The target is a type II toxin-antitoxin system toxin of the RelE/ParE family, from Caulobacterales: MKVRISAPAAAELAAAVAYLWAENPTAARAVGAAIERAIESLTDFPHRGRSGQFPGTRELPVRNAPYVVIYAVRDEDVLVLRIRHTSRDPSP

The starting binder is a nanobody: QVQLVESGGGLVQAGGSLRLSCAASGFTYLILLMAWYRQAPGKEREWVAAINGYSDSTKYADSVKGRFTISRDNAKNTVYLQMNSLKPEDTAVYYCYVFSRRDYWGQGTQVTVSA

Predicted complex (target, then binder):
Amino acid sequence: MKVRISAPAAAELAAAVAYLWAENPTAARAVGAAIERAIESLTDFPHRGRSGQFPGTRELPVRNAPYVVIYAVRDEDVLVLRIRHTSRDPSP
Amino acid sequence: QVQLVESGGGLVQAGGSLRLSCAASGFTYLILLMAWYRQAPGKEREWVAAINGYSDSTKYADSVKGRFTISRDNAKNTVYLQMNSLKPEDTAVYYCYVFSRRDYWGQGTQVTVSA
Repeated sequence: MKVRISAPAAAELAAAVAYLWAENPTAARAVGAAIERAIESLTDFPHRGRSGQFPGTRELPVRNAPYVVIYAVRDEDVLVLRIRHTSRDPSP
Repeated sequence: QVQLVESGGGLVQAGGSLRLSCAASGFTYLILLMAWYRQAPGKEREWVAAINGYSDSTKYADSVKGRFTISRDNAKNTVYLQMNSLKPEDTAVYYCYVFSRRDYWGQGTQVTVSA
């Protein structure tokens, strides 16, 4: 199943990497890779995330990074809607 | 095929200016960060400046703050490094760097600042 990344989510992924880069480039690369691996897994496992806050959304916690991928499974693709830091703006 | 092509290096007197360019092509994944690194003979490669792939947010090494400016042209997938008030200690091979799933490095462009 094809995975698409929304403009807000792309900006959030870039911001996550940039936030860490100045202090620890190795950690920044690792966080970016972890988020992208989580997103890529939705190609094969679109329903692996838990039910999200809003109808039609799902949430996938990122392994080994303090981020959650918020996405929707649509008829022909998966749309990544947001990438949120778990301690910054945690919404039920 | 991913390519990073640097240009704009050369010889300049101290106090002068140069502008480096790096054209990025062939990327199929998000370009999350673009940056410049440099390596002087006998020294380790060091970070110089970085720009966010999706905003104008920038960061600089202390040694270049106020003298160097990183920028990007999203339409051309090109990153620039404007280097002003150049010093002999800025002499190095300058490398374009992109983070998009993994590290990508350009071939380098020589910058030489004469006293």

The site is a mostly helical face of the toxin. Small alanines and larger hydrophobic residues such as Leu13, Val17 and Trp21 lie alongside the charged Arg29, Glu36 and Glu40, with Ile5 on a neighboring strand. All three of the nanobody's binding loops, CDR1 to CDR3, reach this face.

Every structure and binding effect here is computed, not measured. Residues are numbered sequentially along each chain, without an antibody numbering scheme. Mutations are always in the binder, and each mutant is compared with the baseline, the best design up to that point.

## L32I and N52V

Can two loop positions take branched side chains? Leu32 in CDR1 rests against the target's Leu13 and Ala14. Asn52 in CDR2 touches its Ala14 and Ala18 and hydrogen-bonds to the Ala14 backbone.

The mutant ranks far worse and cannot be placed reliably. Branching near the backbone may fit poorly against the helix, but either mutation could be responsible.

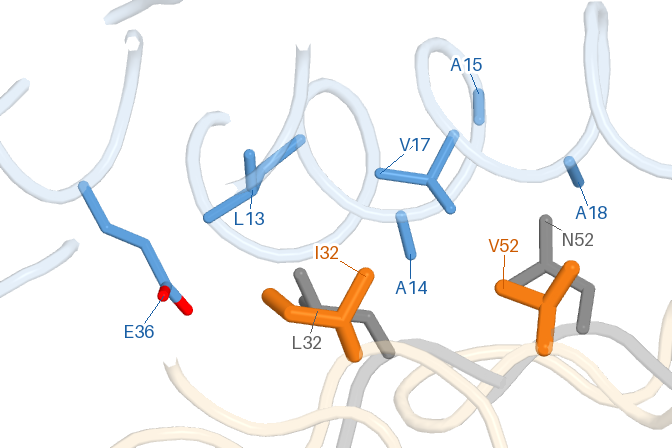
L32I and N52V near the target's Leu13, Ala14 and Ala18, with old side chains gray, new ones orange and target residues blue. The close-ups each come from a single predicted structure, whose polar contacts are dashed; the text counts only contacts that most of the models share.

## Y54I

Can isoleucine stand in for Tyr54, the CDR2 residue that covers the target's Ala10, Ala11 and Ala14?

This swap is predicted to destabilize the complex greatly, leaving its arrangement uncertain. Alanines make a low, open surface, which a broad ring probably covers better than a compact, branched group.

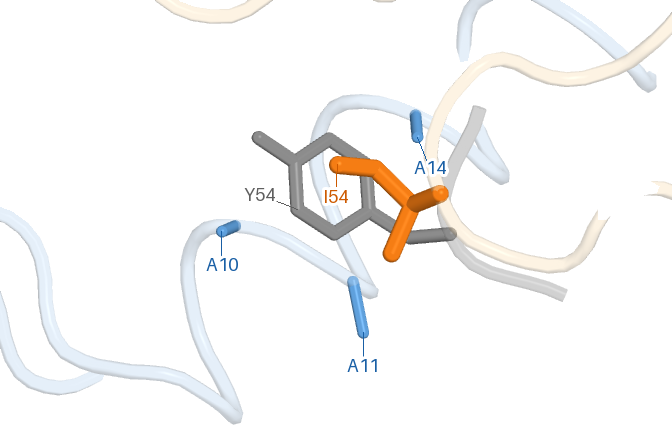
Y54I beside the target's Ala10, Ala11 and Ala14.

## K59S

What happens when Lys59, a CDR2 residue lying against the target's Ala22, shrinks to serine?

The mutant ranks better and becomes the baseline. Ser59 only grazes Ala22, and the binder's Asn52 loses its backbone hydrogen bond, so the contacts don't explain the gain.

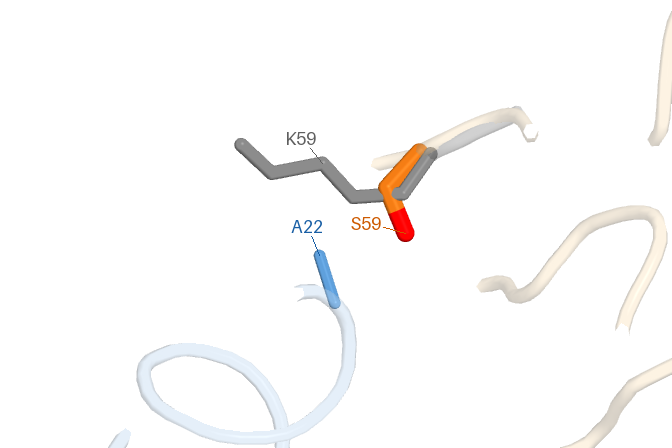
K59S next to the target's Ala22.

## N52D and F99L

How does a new charge in CDR2 combine with a smaller side chain in CDR3? Asn52 now touches the target's Ala14, while Phe99 sits against its Val17, Trp21 and Arg29.

The pair ranks far worse, with no dependable binding arrangement. Aspartate may be costly to bury beside alanine, and leucine may underfill the ring's space.

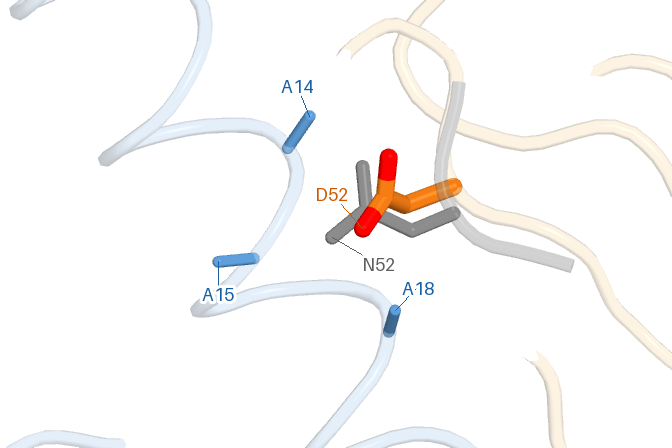
N52D near the target's Ala14, Ala15 and Ala18.

## F99T and D103A

What if two CDR3 side chains shrink together? Phe99 leaves its place by the target's Val17, Trp21 and Arg29, and Asp103 gives up a salt bridge to that arginine.

The prediction is a strongly destabilized complex of uncertain shape. Losing the ring, the charge pair or both could account for it.

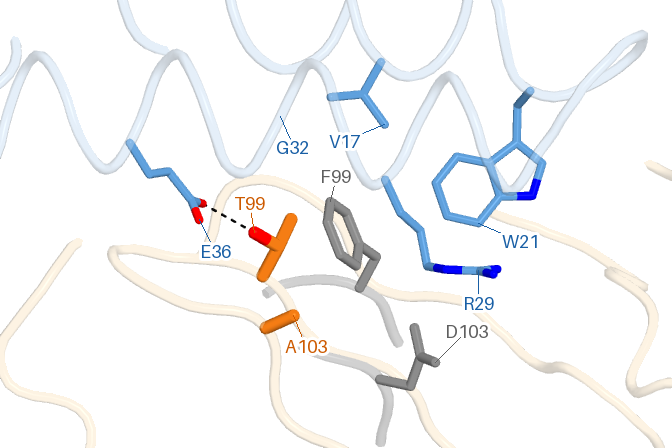
F99T and D103A by the target's Val17, Trp21 and Arg29.

## Y29N and L30W

Does it help to shift bulk along CDR1? Tyr29 has no consistent contact with the target, and Leu30 touches its Ala10.

This mutant ranks worse. Asn29 also stays unengaged, while Trp30 reaches the target's Ile5, Leu13 and Glu36. Wider reach need not mean better fit, though the loss of the tyrosine may also matter.

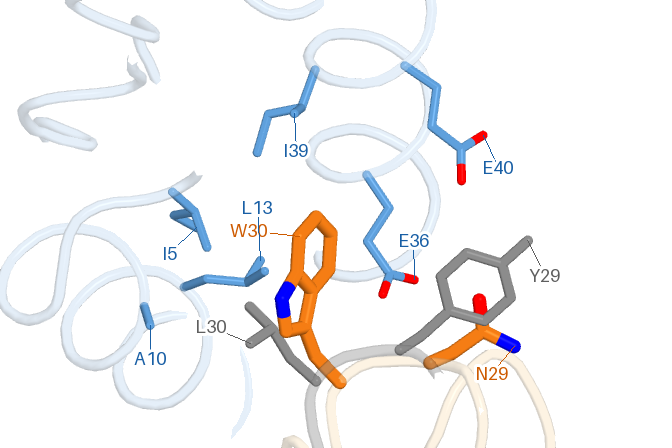
L30W and Y29N near the target's Ile5, Ala10, Leu13 and Glu36.

## N52V and F99L

What if leucine at 99 is paired with an uncharged valine at 52? Again, Asn52 starts beside the target's Ala14, and Phe99 against its Val17, Trp21 and Arg29.

The result ranks far worse, and the binder's position is unresolved. A charge at 52 is therefore not needed for such a drop, but neither mutation has been tested alone.

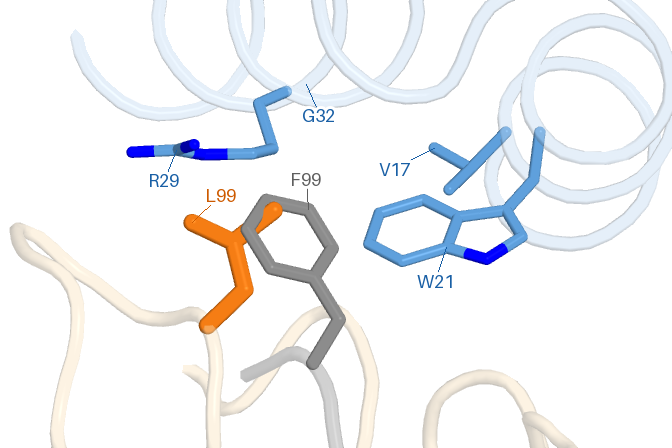
F99L among the target's Val17, Trp21, Arg29 and Gly32.

## Y29T and D103N

Can a neutral amide replace Asp103, the partner of the target's Arg29, while the unengaged Tyr29 becomes threonine?

Together they are predicted to destabilize the complex severely, and no trustworthy pose emerges. Asparagine keeps aspartate's shape without its charge, making the salt bridge a plausible cause, although Thr29 may contribute.

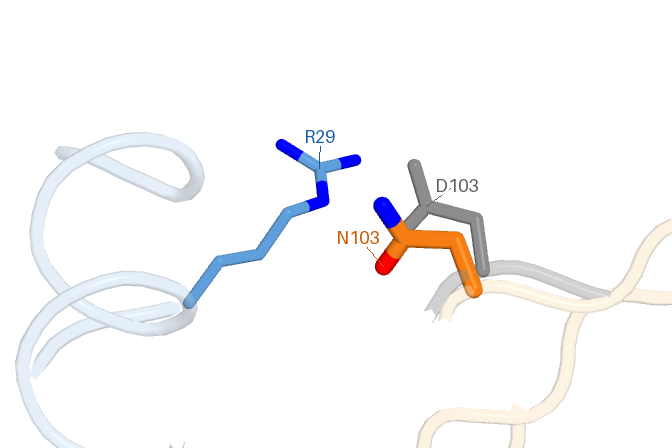
D103N beside the target's Arg29, with the mutant laid onto the earlier design's pose.

## Y97M and R101F

What comes of making CDR3 more hydrophobic? Tyr97 touches the target's Trp21 and hydrogen-bonds to its Arg29. Arg101 lies along the target's Glu36 and forms a salt bridge with Glu40.

The mutant ranks far better, and both mutations enter the baseline. Met97 keeps the Trp21 contact, while Phe101 meets Leu13 and Glu36. Burying hydrophobic surface probably outweighs the lost polar bonds, but the credit cannot be divided.

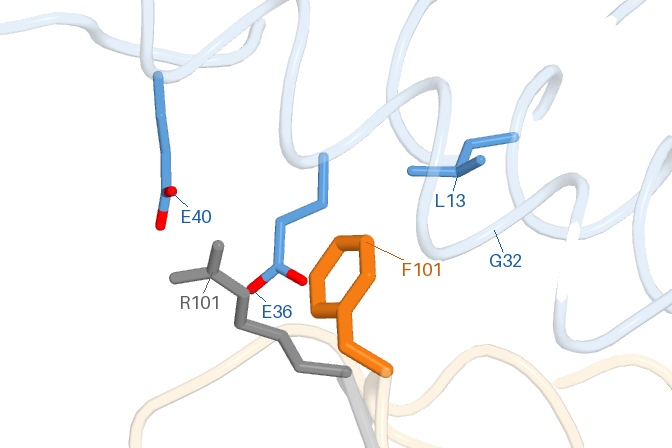
R101F near the target's Leu13, Gly32, Glu36 and Glu40.

## L30V

Does the length of Leu30 matter, now that it touches the target's Ile5 and Ala10?

With valine, the ranking is about the same, and the baseline keeps leucine. Val30 makes the same contacts and the binder's Phe101 gains one with Ile5, so the extra carbon seems dispensable.

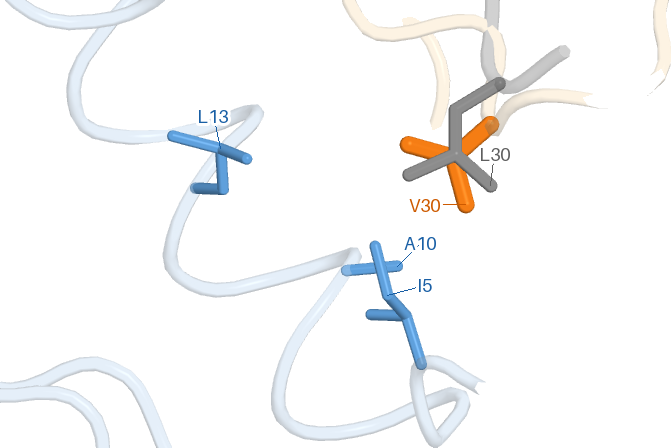
L30V beside the target's Ile5, Ala10 and Leu13.

## D103R

What does reversing the charge of Asp103 do, given its salt bridge to the target's Arg29?

The mutant ranks far worse and finds no convincing placement. Here the effect belongs to position 103 alone, likely because an attraction gives way to a bulky positive group facing another positive charge.

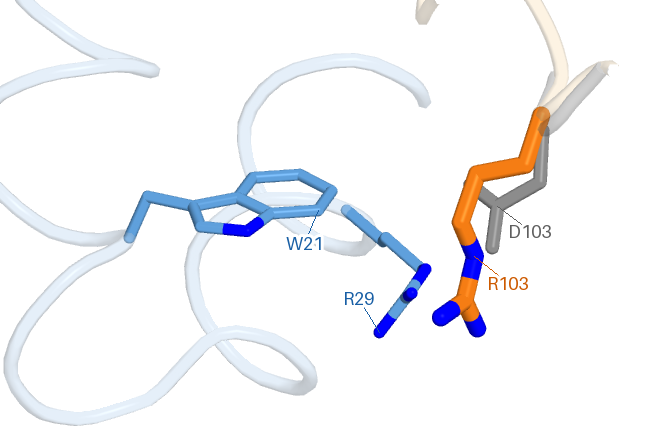
D103R by the target's Trp21 and Arg29, with the mutant laid onto the earlier design's pose.

## L30N and A50M

How does a polar residue in CDR1 pair with a longer one in CDR2? Leu30 contacts the target's Ile5 and Ala10, and Ala50 just brushes its Trp21.

The combination is predicted to stabilize the complex and becomes the baseline. Asn30 retains only Ala10, and Met50 lightly touches Ala18, Trp21 and Ala22. The binder's Tyr29 now lies against the target's Ile5 and Ile39 and hydrogen-bonds to Glu40. Meanwhile, the binder's Trp47 loses contact with Trp21, and Asn52 with Ala18. These scattered changes suggest that the interface resettles.

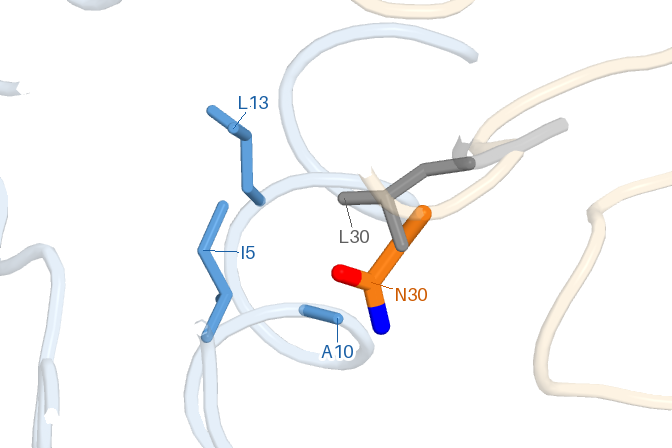
L30N near the target's Ile5, Ala10 and Leu13.

## Y29K and F99I

Can lysine and isoleucine replace two rings? Tyr29 engages the target's Ile5, Ile39 and Glu40, while Phe99 sits among its Val17, Trp21, Ala28 and Arg29.

This mutant ranks far worse, without a reliable pose. Lysine could in principle pair with Glu40, but neither replacement offers a flat face, and either loss may be decisive.

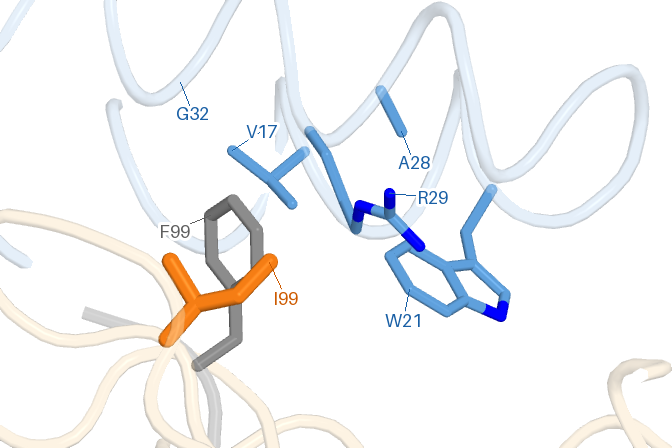
F99I among the target's Val17, Trp21, Ala28 and Arg29.

## M50A

What happens if Met50, which only skims the target's Ala18, Trp21 and Ala22, returns to alanine?

The reversal is predicted to destabilize the complex sharply, so methionine stays. Ala50 has no lasting target contact. Met50 thus matters with Asn30 present, more than its light contacts explain; perhaps it fills a gap or supports neighboring side chains.

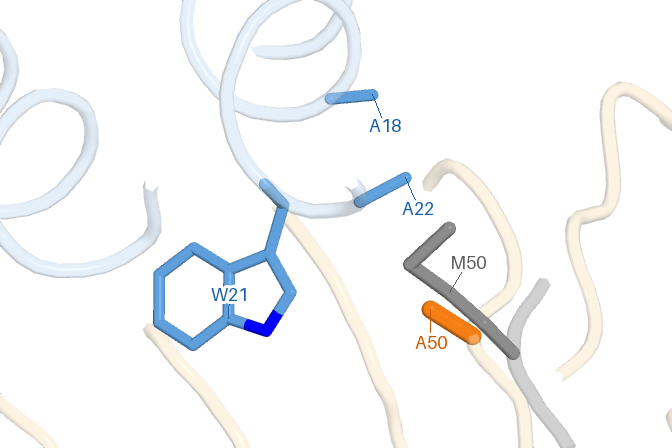
M50A facing the target's Ala18, Trp21 and Ala22.

## Y54K and D103E

What if Tyr54 becomes lysine and Asp103 lengthens to glutamate? The tyrosine covers the target's Ala10, Ala11 and Ala14, and the aspartate touches its Trp21 and pairs with Arg29.

The mutant ranks far worse. Glu103 preserves those interactions, but Lys54 reaches only Ala11. The binder's Leu32 also loses Ala10, while Met50 presses closer to Trp21. The uncovered alanines are the likelier cause, in keeping with Y54I, though glutamate is not cleared.

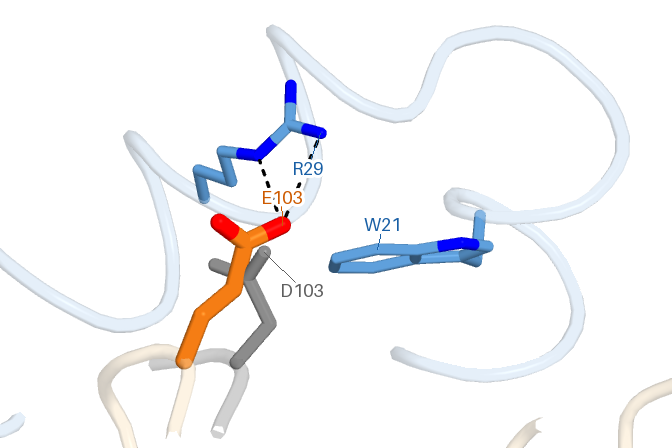
D103E beside the target's Trp21 and Arg29.

## N30V and F99Y

How do valine at 30 and an added hydroxyl at 99 fare? Asn30 touches the target's Ala10, and Phe99 its Val17, Trp21, Ala28 and Arg29.

Predicted stability is essentially unchanged, and the baseline stands. Val30 adds Ile5, and Tyr99 keeps all but Ala28. Elsewhere, the binder's Met50 and Asn52 gain contact with Ala18, while Tyr29 and Leu32 lose some packing. The retained ring may explain why this mutant holds up where other replacements of Phe99 do not.

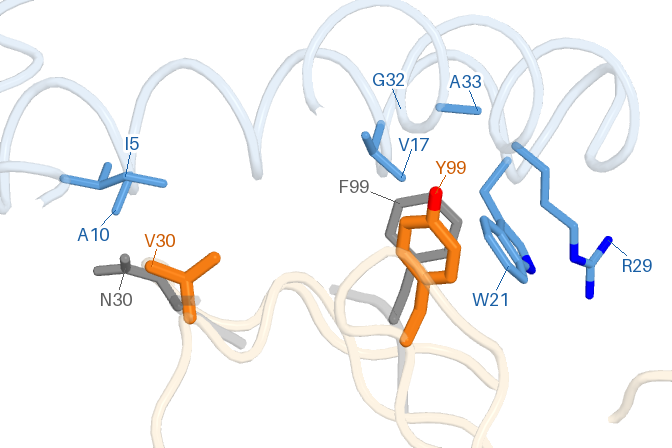
F99Y and N30V near the target's Ile5, Ala10, Val17, Trp21 and Arg29.

## What the target wants

The best design carries L30N, A50M, K59S, Y97M and R101F. It ranks far better than the start and has a confidently predicted interface.

Its sequence is: QVQLVESGGGLVQAGGSLRLSCAASGFTYNILLMAWYRQAPGKEREWVAMINGYSDSTSYADSVKGRFTISRDNAKNTVYLQMNSLKPEDTAVYYCMVFSFRDYWGQGTQVTVSA

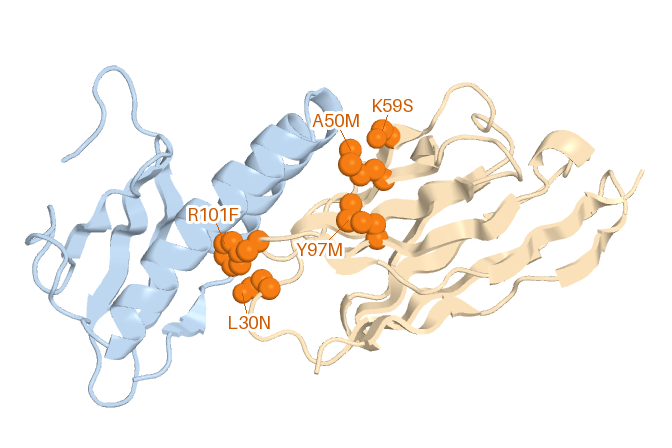
The final complex, with the target pale blue, the binder pale orange and side chains that differ from the start as orange spheres.

The predictions favor broad hydrophobic coverage of this face, along with a charge pair at the target's Arg29. That means Tyr54 over the alanine patch and an aromatic ring at 99 against Val17 and Trp21, although the evidence at 99 comes from double mutants. Met97 and Phe101 are favored as a pair. In the final model, Met97 meets Trp21, and Phe101 nestles among the target's Ile5, Leu13, Gly32, Ile35, Glu36 and Ile39. Aspartate is the best-supported choice at 103.

Around this core, the predictions favor methionine at 50 and serine at 59, while position 30 accommodates leucine, valine or asparagine in the settings tried. Tyr29, Leu32 and Asn52 are sensible to keep, though none is tested alone. The binder's Leu33 and framework Tyr37 also meet the target's Trp21 and are never varied.

The predictions argue against replacing the rings at 54 or 99 with nonaromatic side chains, putting a positive charge at 103, or trimming Met50 because its contacts look light.